Shaping a minibinder for the RQC P-site tRNA stabilizing factor

The target, the RQC P-site tRNA stabilizing factor from Synergistales: MAIRLDKFLKLARLVKRRTVAQEMVEAGAVRIDGRKVKPSSDVKVGSTLEVAFPRRLLVVEVLVDEEAVLKRRGCEPYRLIEDKRVNPETKLWDR

The starting binder, 66 residues long: SEEEEEEDEDEKLIRKIISFEKKAKSKIKKNSGKEAKKYKELYKLYKSMSIFQLYANVDELMEQLN

The two are predicted to dock like this:
Amino acid sequence: MAIRLDKFLKLARLVKRRTVAQEMVEAGAVRIDGRKVKPSSDVKVGSTLEVAFPRRLLVVEVLVDEEAVLKRRGCEPYRLIEDKRVNPETKLWDR
Amino acid sequence: SEEEEEEDEDEKLIRKIISFEKKAKSKIKKNSGKEAKKYKELYKLYKSMSIFQLYANVDELMEQLN
């Protein structure tokens, strides 16, 4: 069984709103197993997700890929591999 | 930690990136000649950026479309 990436991100509380999860994936902020993906891409137990925020990179291993289980209180949807603070990149128009 | 407040600011940046792509495609479609070339080059630059470069530069990218 598999779940859409955008739905997983929201149900696992990695992203607060599903529309933002869709936008993050479209902007290239999320990778599965090092690959670029779509909001509709399948997420399976054992997948590694990289989730990039402006100053933070989260790397997680997926533990649950069933929607009904993800919605349960106390669900542990992923194992945190890395939670790294990221320095801002250089601005290109800083003249 | 107040992740909800930081996520709101993060959400703004993400939405700007999405808005930039839509606006740039529109500018390319609606223009010709030198103007279209300008927007195509800006779009090519955008596509070459990492997500962290986009977070740092999206405001200026948007300004270049005006």

The binder's first helix lies along target V20 to A27, near the basic target residues K16 and R17. Its third helix meets target A52 to P54 and joins the second around target W93. Below, target residues are always labelled, and all others belong to the binder.

Each round changes the parent sequence, the best design so far. All structures and effects on binding are computed, and none has been tested experimentally.

Q: Round 1 tries E4K, I14V and L61E. E4 grazes target K16, I14 rests on target E23 and M24, and L61 meets target W93. What happens?

A: Predicted affinity falls. V14 keeps its partners, but K4 and E61 make no lasting contact. The binder shifts, and L42 and L45 leave target W93, perhaps because a charge disrupts this nonpolar cluster.

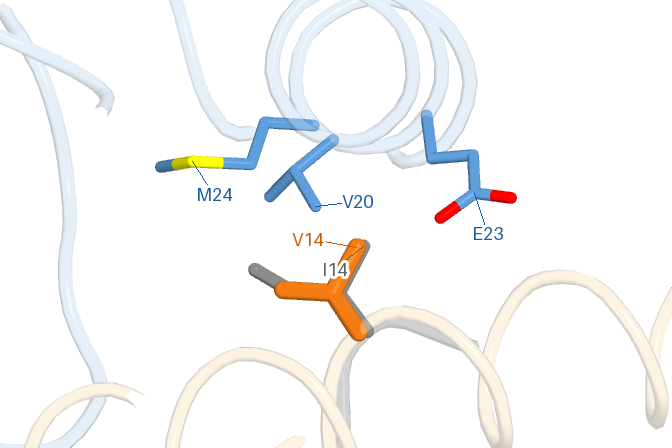
I14V with target V20, E23 and M24, showing the old side chain in gray, the new in orange and the target in blue. Throughout, dashed lines are the polar contacts of just the one model drawn; some don't hold up in repeat predictions, and the text doesn't count them.

Q: L42 touches target W93, I51 covers target A27 to A29, and F52 meets target A52, V86 and E89. How do L42M, I51L and F52W fare?

A: They are computed to be strongly unfavorable. The binder cannot be placed reliably, so there are no contacts to explain why.

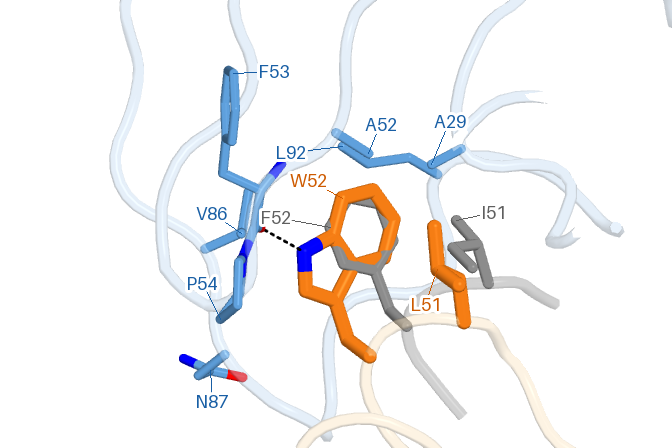
F52W and I51L with target A29, A52, F53 and V86.

Q: What about I14T, I18L and Y55F? I14 touches target E23 and M24, and I18 target E23, E26 and A27. Y55 lies on target A52 to P54, hydrogen bonding to the backbone of target A52.

A: Predicted affinity rises, and all three are kept. T14 and L18 retain their partners, while F55 gives up the hydrogen bond but stays on target F53 and P54. The ring seems to matter more than its hydroxyl, though no change is isolated.

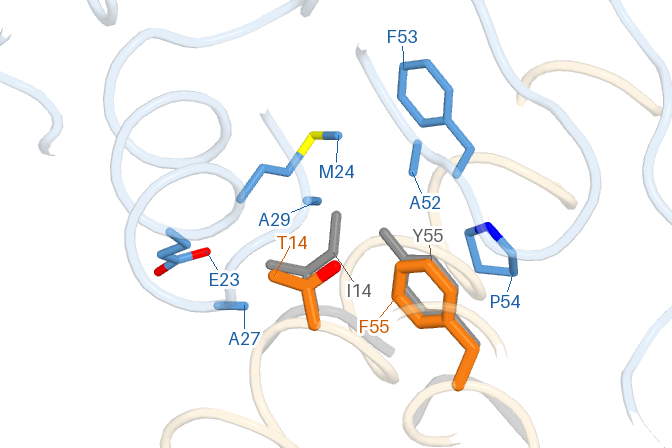
Y55F and I14T with target E23, M24, F53 and P54.

Q: E11 pairs with target R17 and touches target V20, L18 lies on target E23, E26 and A27, and A56 meets target E89. What follows from E11A, L18K and A56L?

A: The set is predicted to be very damaging. K18 gains a salt bridge to target E26, position 11 loses its own, and L56 moves to target P88. The cause is unclear from this round.

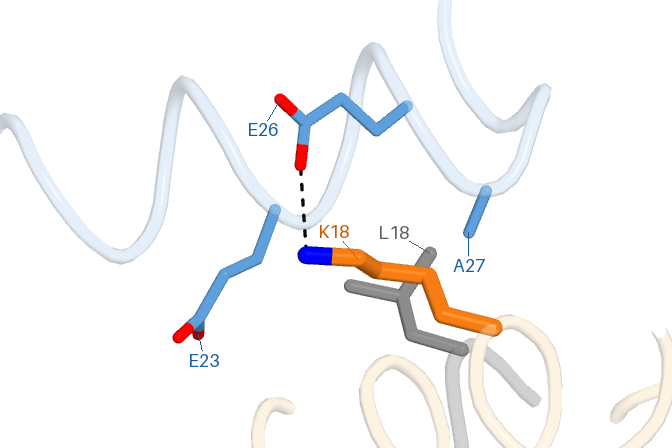
L18K with target E23, E26 and A27.

Q: What does E11A do alone, replacing the glutamate beside target R17 and V20?

A: It is computed to be favorable and joins the parent sequence. A11 still touches target V20, while E3 pairs with target K16 and E7 bonds to the backbone of target K16 and R17. A small residue may let the helix settle closer. The previous loss now points to L18K, A56L or both.

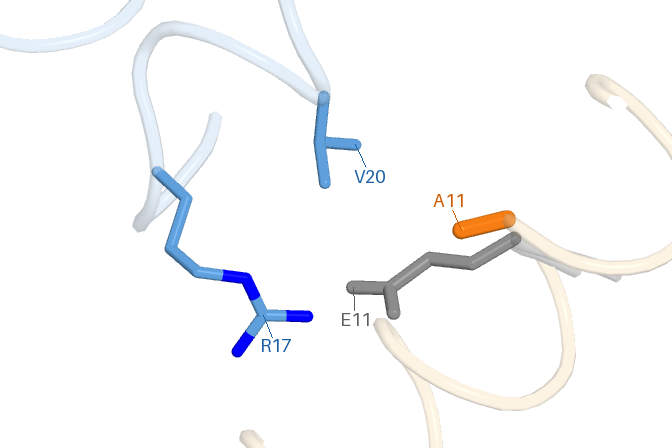
E11A with target R17 and V20.

Q: A11 sits against target V20. How does A11F compare?

A: Predicted affinity falls steeply. F11 reaches the same valine, but the E3 salt bridge and E7's bond to target R17 disappear, suggesting that the ring props the helix away.

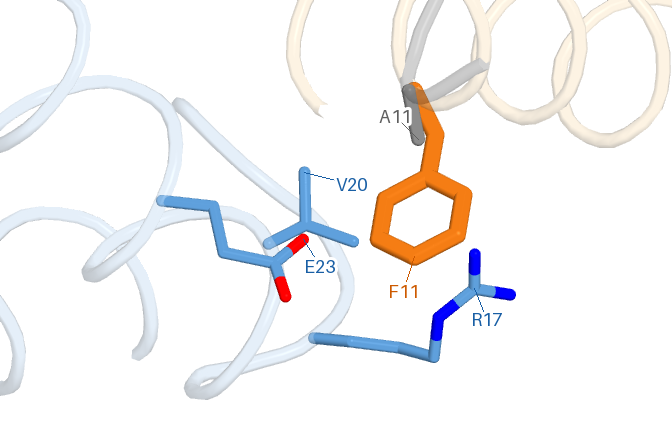
A11F with target R17, V20 and E23.

Q: I51 now nestles against target G28, A29 and A52. What comes of I51F?

A: It is computed to be highly unfavorable. F51 covers target A27 to A29, while I17, A56 and Q64 lose contacts across the site. This spot probably lies too close to the target backbone for a ring.

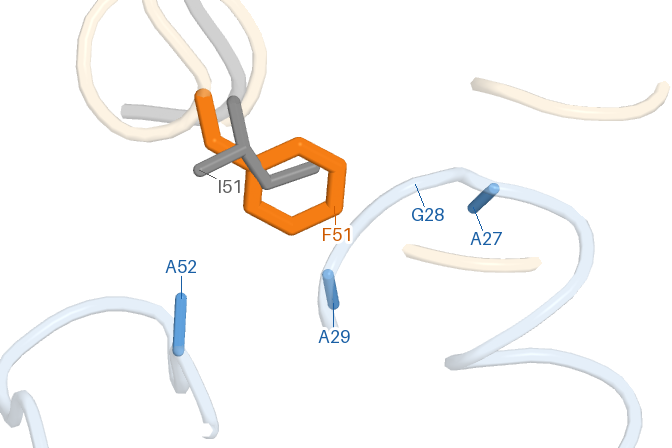
I51F with target A27, G28, A29 and A52.

Q: Round 8 combines A11F, R15H and F55L. A11 touches target V20, R15 forms a salt bridge with target E23, and F55 rests on target F53 and P54. What results?

A: Predicted affinity drops sharply. H15 hydrogen bonds to target E23, which F11 also reaches, and L55 keeps its partners. Q53 and A56 leave target E89. A11F could explain the loss, given its effect alone.

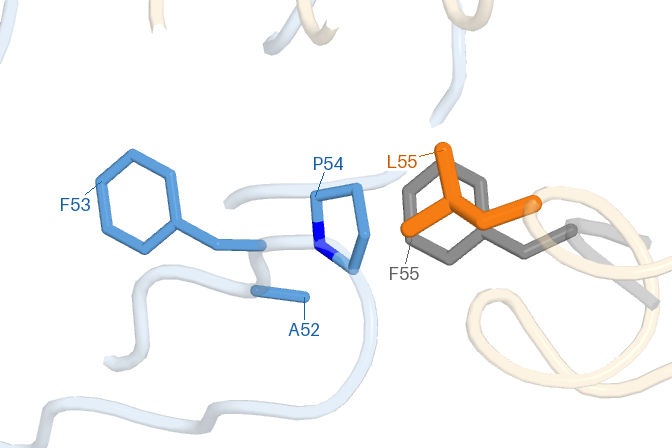
F55L with target A52, F53 and P54.

Q: I17 leans on target A27. What does I17F do?

A: It is predicted to be severely damaging. F17 holds that contact, but I51 loses target G28. Crowding is plausible, though these modest differences hardly explain so large a loss.

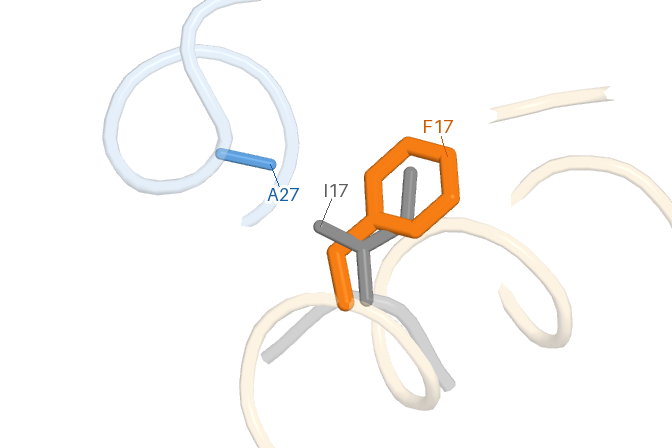
I17F with target A27.

Q: L13 touches target P54, while M49 and N57 meet target L92 and W93, with N57 bonding to the backbone of target L92. How do L13F, M49H and N57E fare?

A: They are computed to be unfavorable. F13 keeps its contact, but the binder shifts, H49 only brushes target R95, and E57 disengages. Glutamate cannot donate a hydrogen bond as asparagine can, which may contribute.

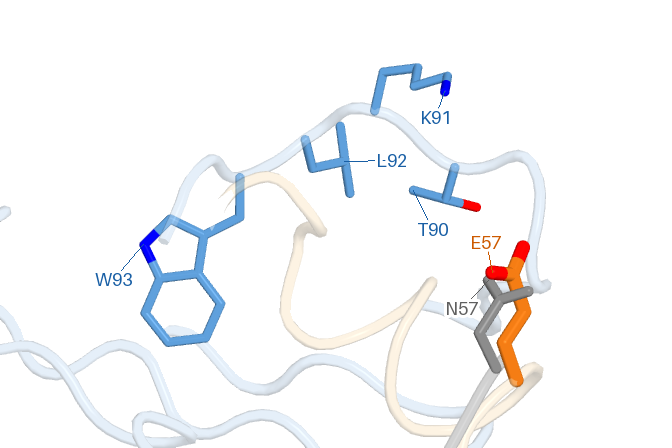
N57E with target T90, K91, L92 and W93.

Q: T14 and L18 face the helix around target E23, and F55 faces target F53 and P54. What if T14I, L18I and F55Y restore the original residues?

A: Predicted affinity is about level, so the parent sequence stays. Y55 regains its bond to target A52, while I51 loses that neighbor. Round 3's advantage apparently depends on context, since A11 is now present.

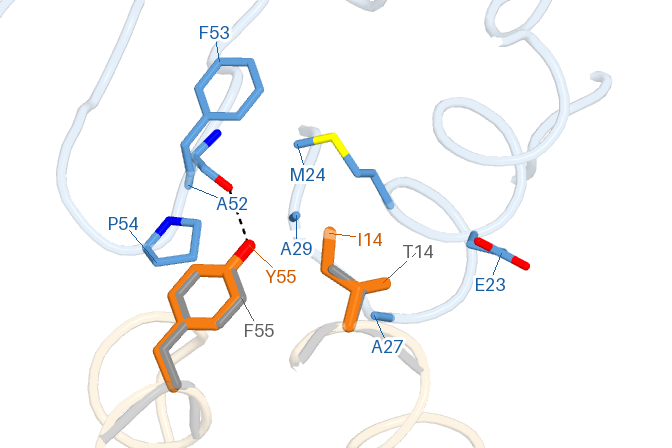
F55Y and T14I with target E23, M24, A52 and F53.

Q: E3 pairs with target K16, A11 meets target V20, and F55 covers target F53 and P54. What about E3D, A11F and F55V?

A: The combination is predicted to be very damaging, and no dependable binding arrangement emerges. A11F is again a suspect.

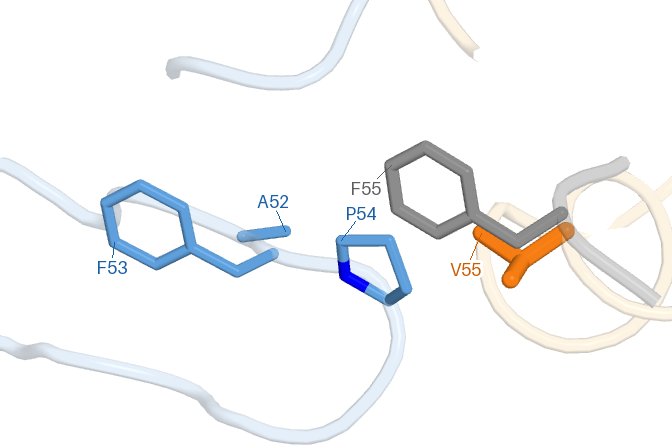
F55V overlaid on the parent's pose, with target A52, F53 and P54.

Q: Round 13 makes L13V, I51H and N57D. L13 touches target P54, I51 target G28, A29 and A52, and N57 target K91 to W93. What happens?

A: Predicted affinity falls a long way. V13 keeps its contact and H51 bonds to the backbone of target G28, but D57 loses the bond to target L92. A ring at 51 and an acid at 57 both echo earlier losses.

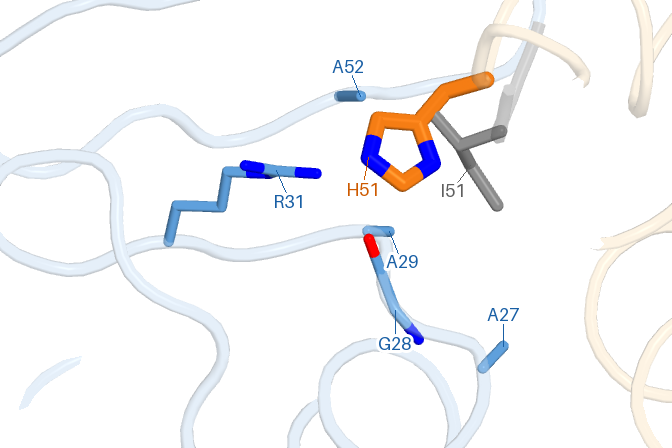
I51H with target G28, A29 and A52.

Q: L18 lies on target E23, E26 and A27, F55 on target F53 and P54, and E60 on target W93. How do L18Y, F55I and E60Q compare?

A: They are computed to be strongly unfavorable. The modelled complex is too uncertain to assign a cause.

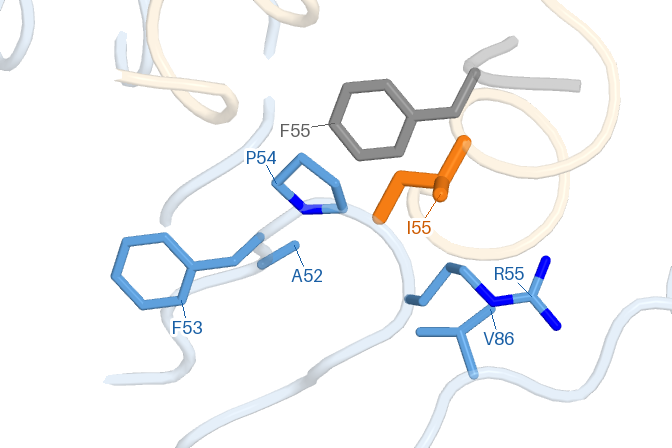
F55I with target A52, F53 and P54.

Q: D10 touches target P54, E21 has no stable partner, and F52 meets target A52, L57, V86 and E89. What do D10T, E21R and F52H bring?

A: They are predicted to be advantageous and are carried forward. T10 spans target M24, F53 and P54. R21 hydrogen bonds to the backbone of target E26, and H52 to that of target F53 and R56. E4 and E6 gain salt bridges to target K16 and R56, respectively. Better packing and polar pairing may both help, but the credit cannot be divided.

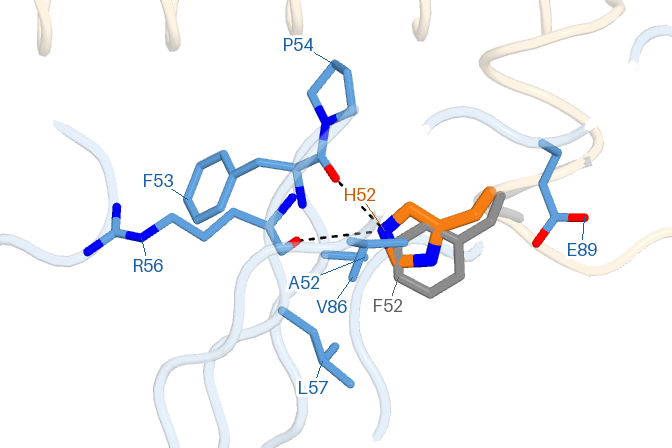
F52H with target F53, P54, R56, L57 and V86.

Q: E9 touches target P54 and pairs with target R55, F55 covers target A52 to P54, and E60 meets target W93. What follows from E9W, F55V and E60H?

A: Predicted affinity falls. W9 and H60 keep their neighbors, but the salt bridges to target R55 and R56 go. V55 touches target P54 and P88, and is probably too short to cover the ring's footprint.

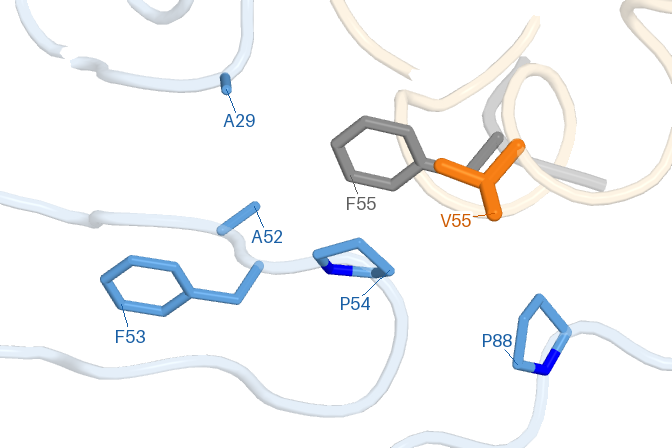
F55V with target A52, F53, P54 and P88.

Q: E9 pairs with target R55, R15 with target E23, and N57 bonds to target L92. How do E9N, R15W and N57S fare?

A: They are predicted to be tolerated, with no real gain, and are not kept. Each new side chain only skims the target, so those polar links appear dispensable here, or are offset by new contacts from T14 and A56.

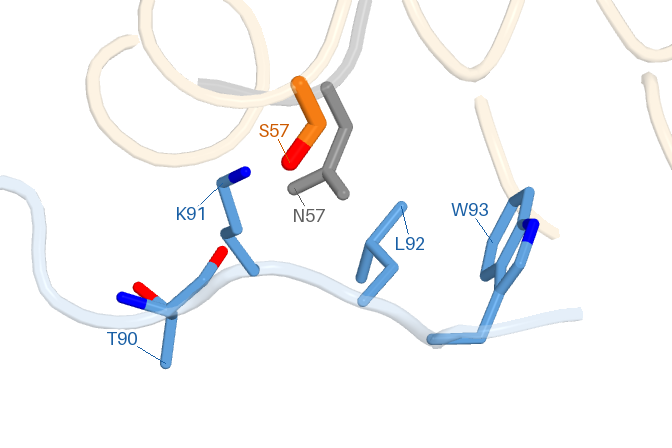
N57S with target T90, K91, L92 and W93.

Q: M49, in a binder loop, rests on target L92 and W93. What does M49I do?

A: It is computed to be neutral, and M49 stays. I49 holds only target L92, which may be enough while other residues surround target W93.

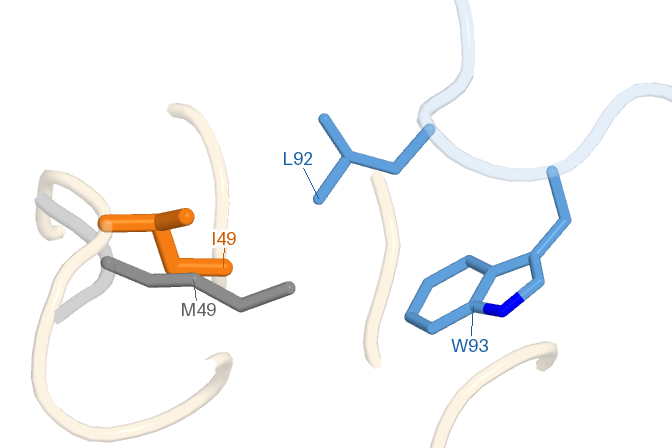
M49I with target L92 and W93.

Q: E6, D8 and E9 form salt bridges with target R56, R17 and R55, respectively. What comes of E6S, D8E and E9Y?

A: Predicted affinity hardly moves, leaving the parent sequence in place. These bridges vanish, though Y9 still touches target P54. They probably add little, as is common for charge pairs exposed to water.

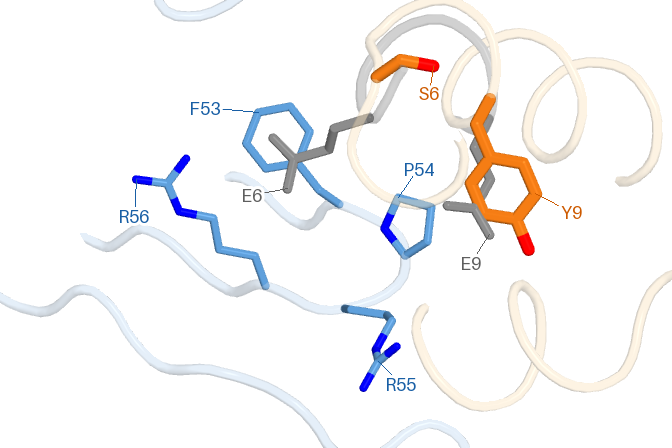
E9Y and E6S with target F53, P54, R55 and R56.

The best design is the one from round 15: SEEEEEEDETAKLTRKILSFRKKAKSKIKKNSGKEAKKYKELYKLYKSMSIHQLFANVDELMEQLN

It carries D10T, E11A, I14T, I18L, E21R, F52H and Y55F. Its interface is modelled with confidence, and it is computed to be far more favorable than the start.

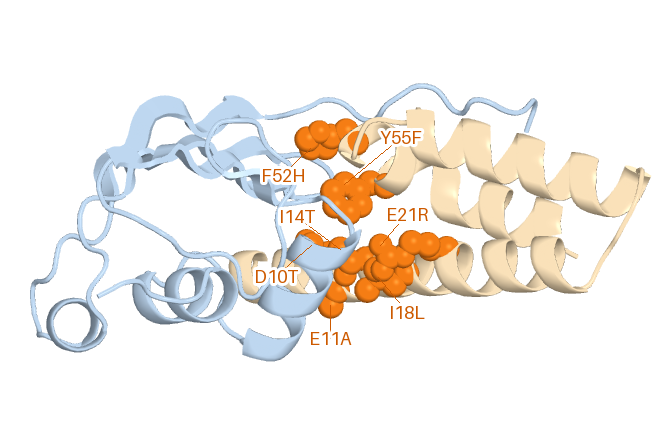
The final complex, with the target in pale blue, the binder in pale orange and side chains that differ from the start as orange spheres.

Along the target's helix, the predictions favor a close fit: a small A11 against target V20, with aliphatic residues at 17 and 18 over target A27. They favor isoleucine at 51 against target G28 and A29, and phenylalanine or tyrosine at 55 against target F53 and P54. T10, R21 and H52 are favored as a group, adding packing and hydrogen bonds to the target backbone. Nonpolar residues at 45, 49 and 61 cover target L92 and W93.

The clearest things to avoid are bulky rings at 11, 17 and 51, where phenylalanine alone sharply lowers predicted affinity. Acids at 57 or 61 and aliphatic residues at 55 also look risky, though they appear only in combinations. The salt bridges from 6, 8, 9 and 15 seem negotiable, so the predictions favor fitting the target's shape ahead of adding charge pairs.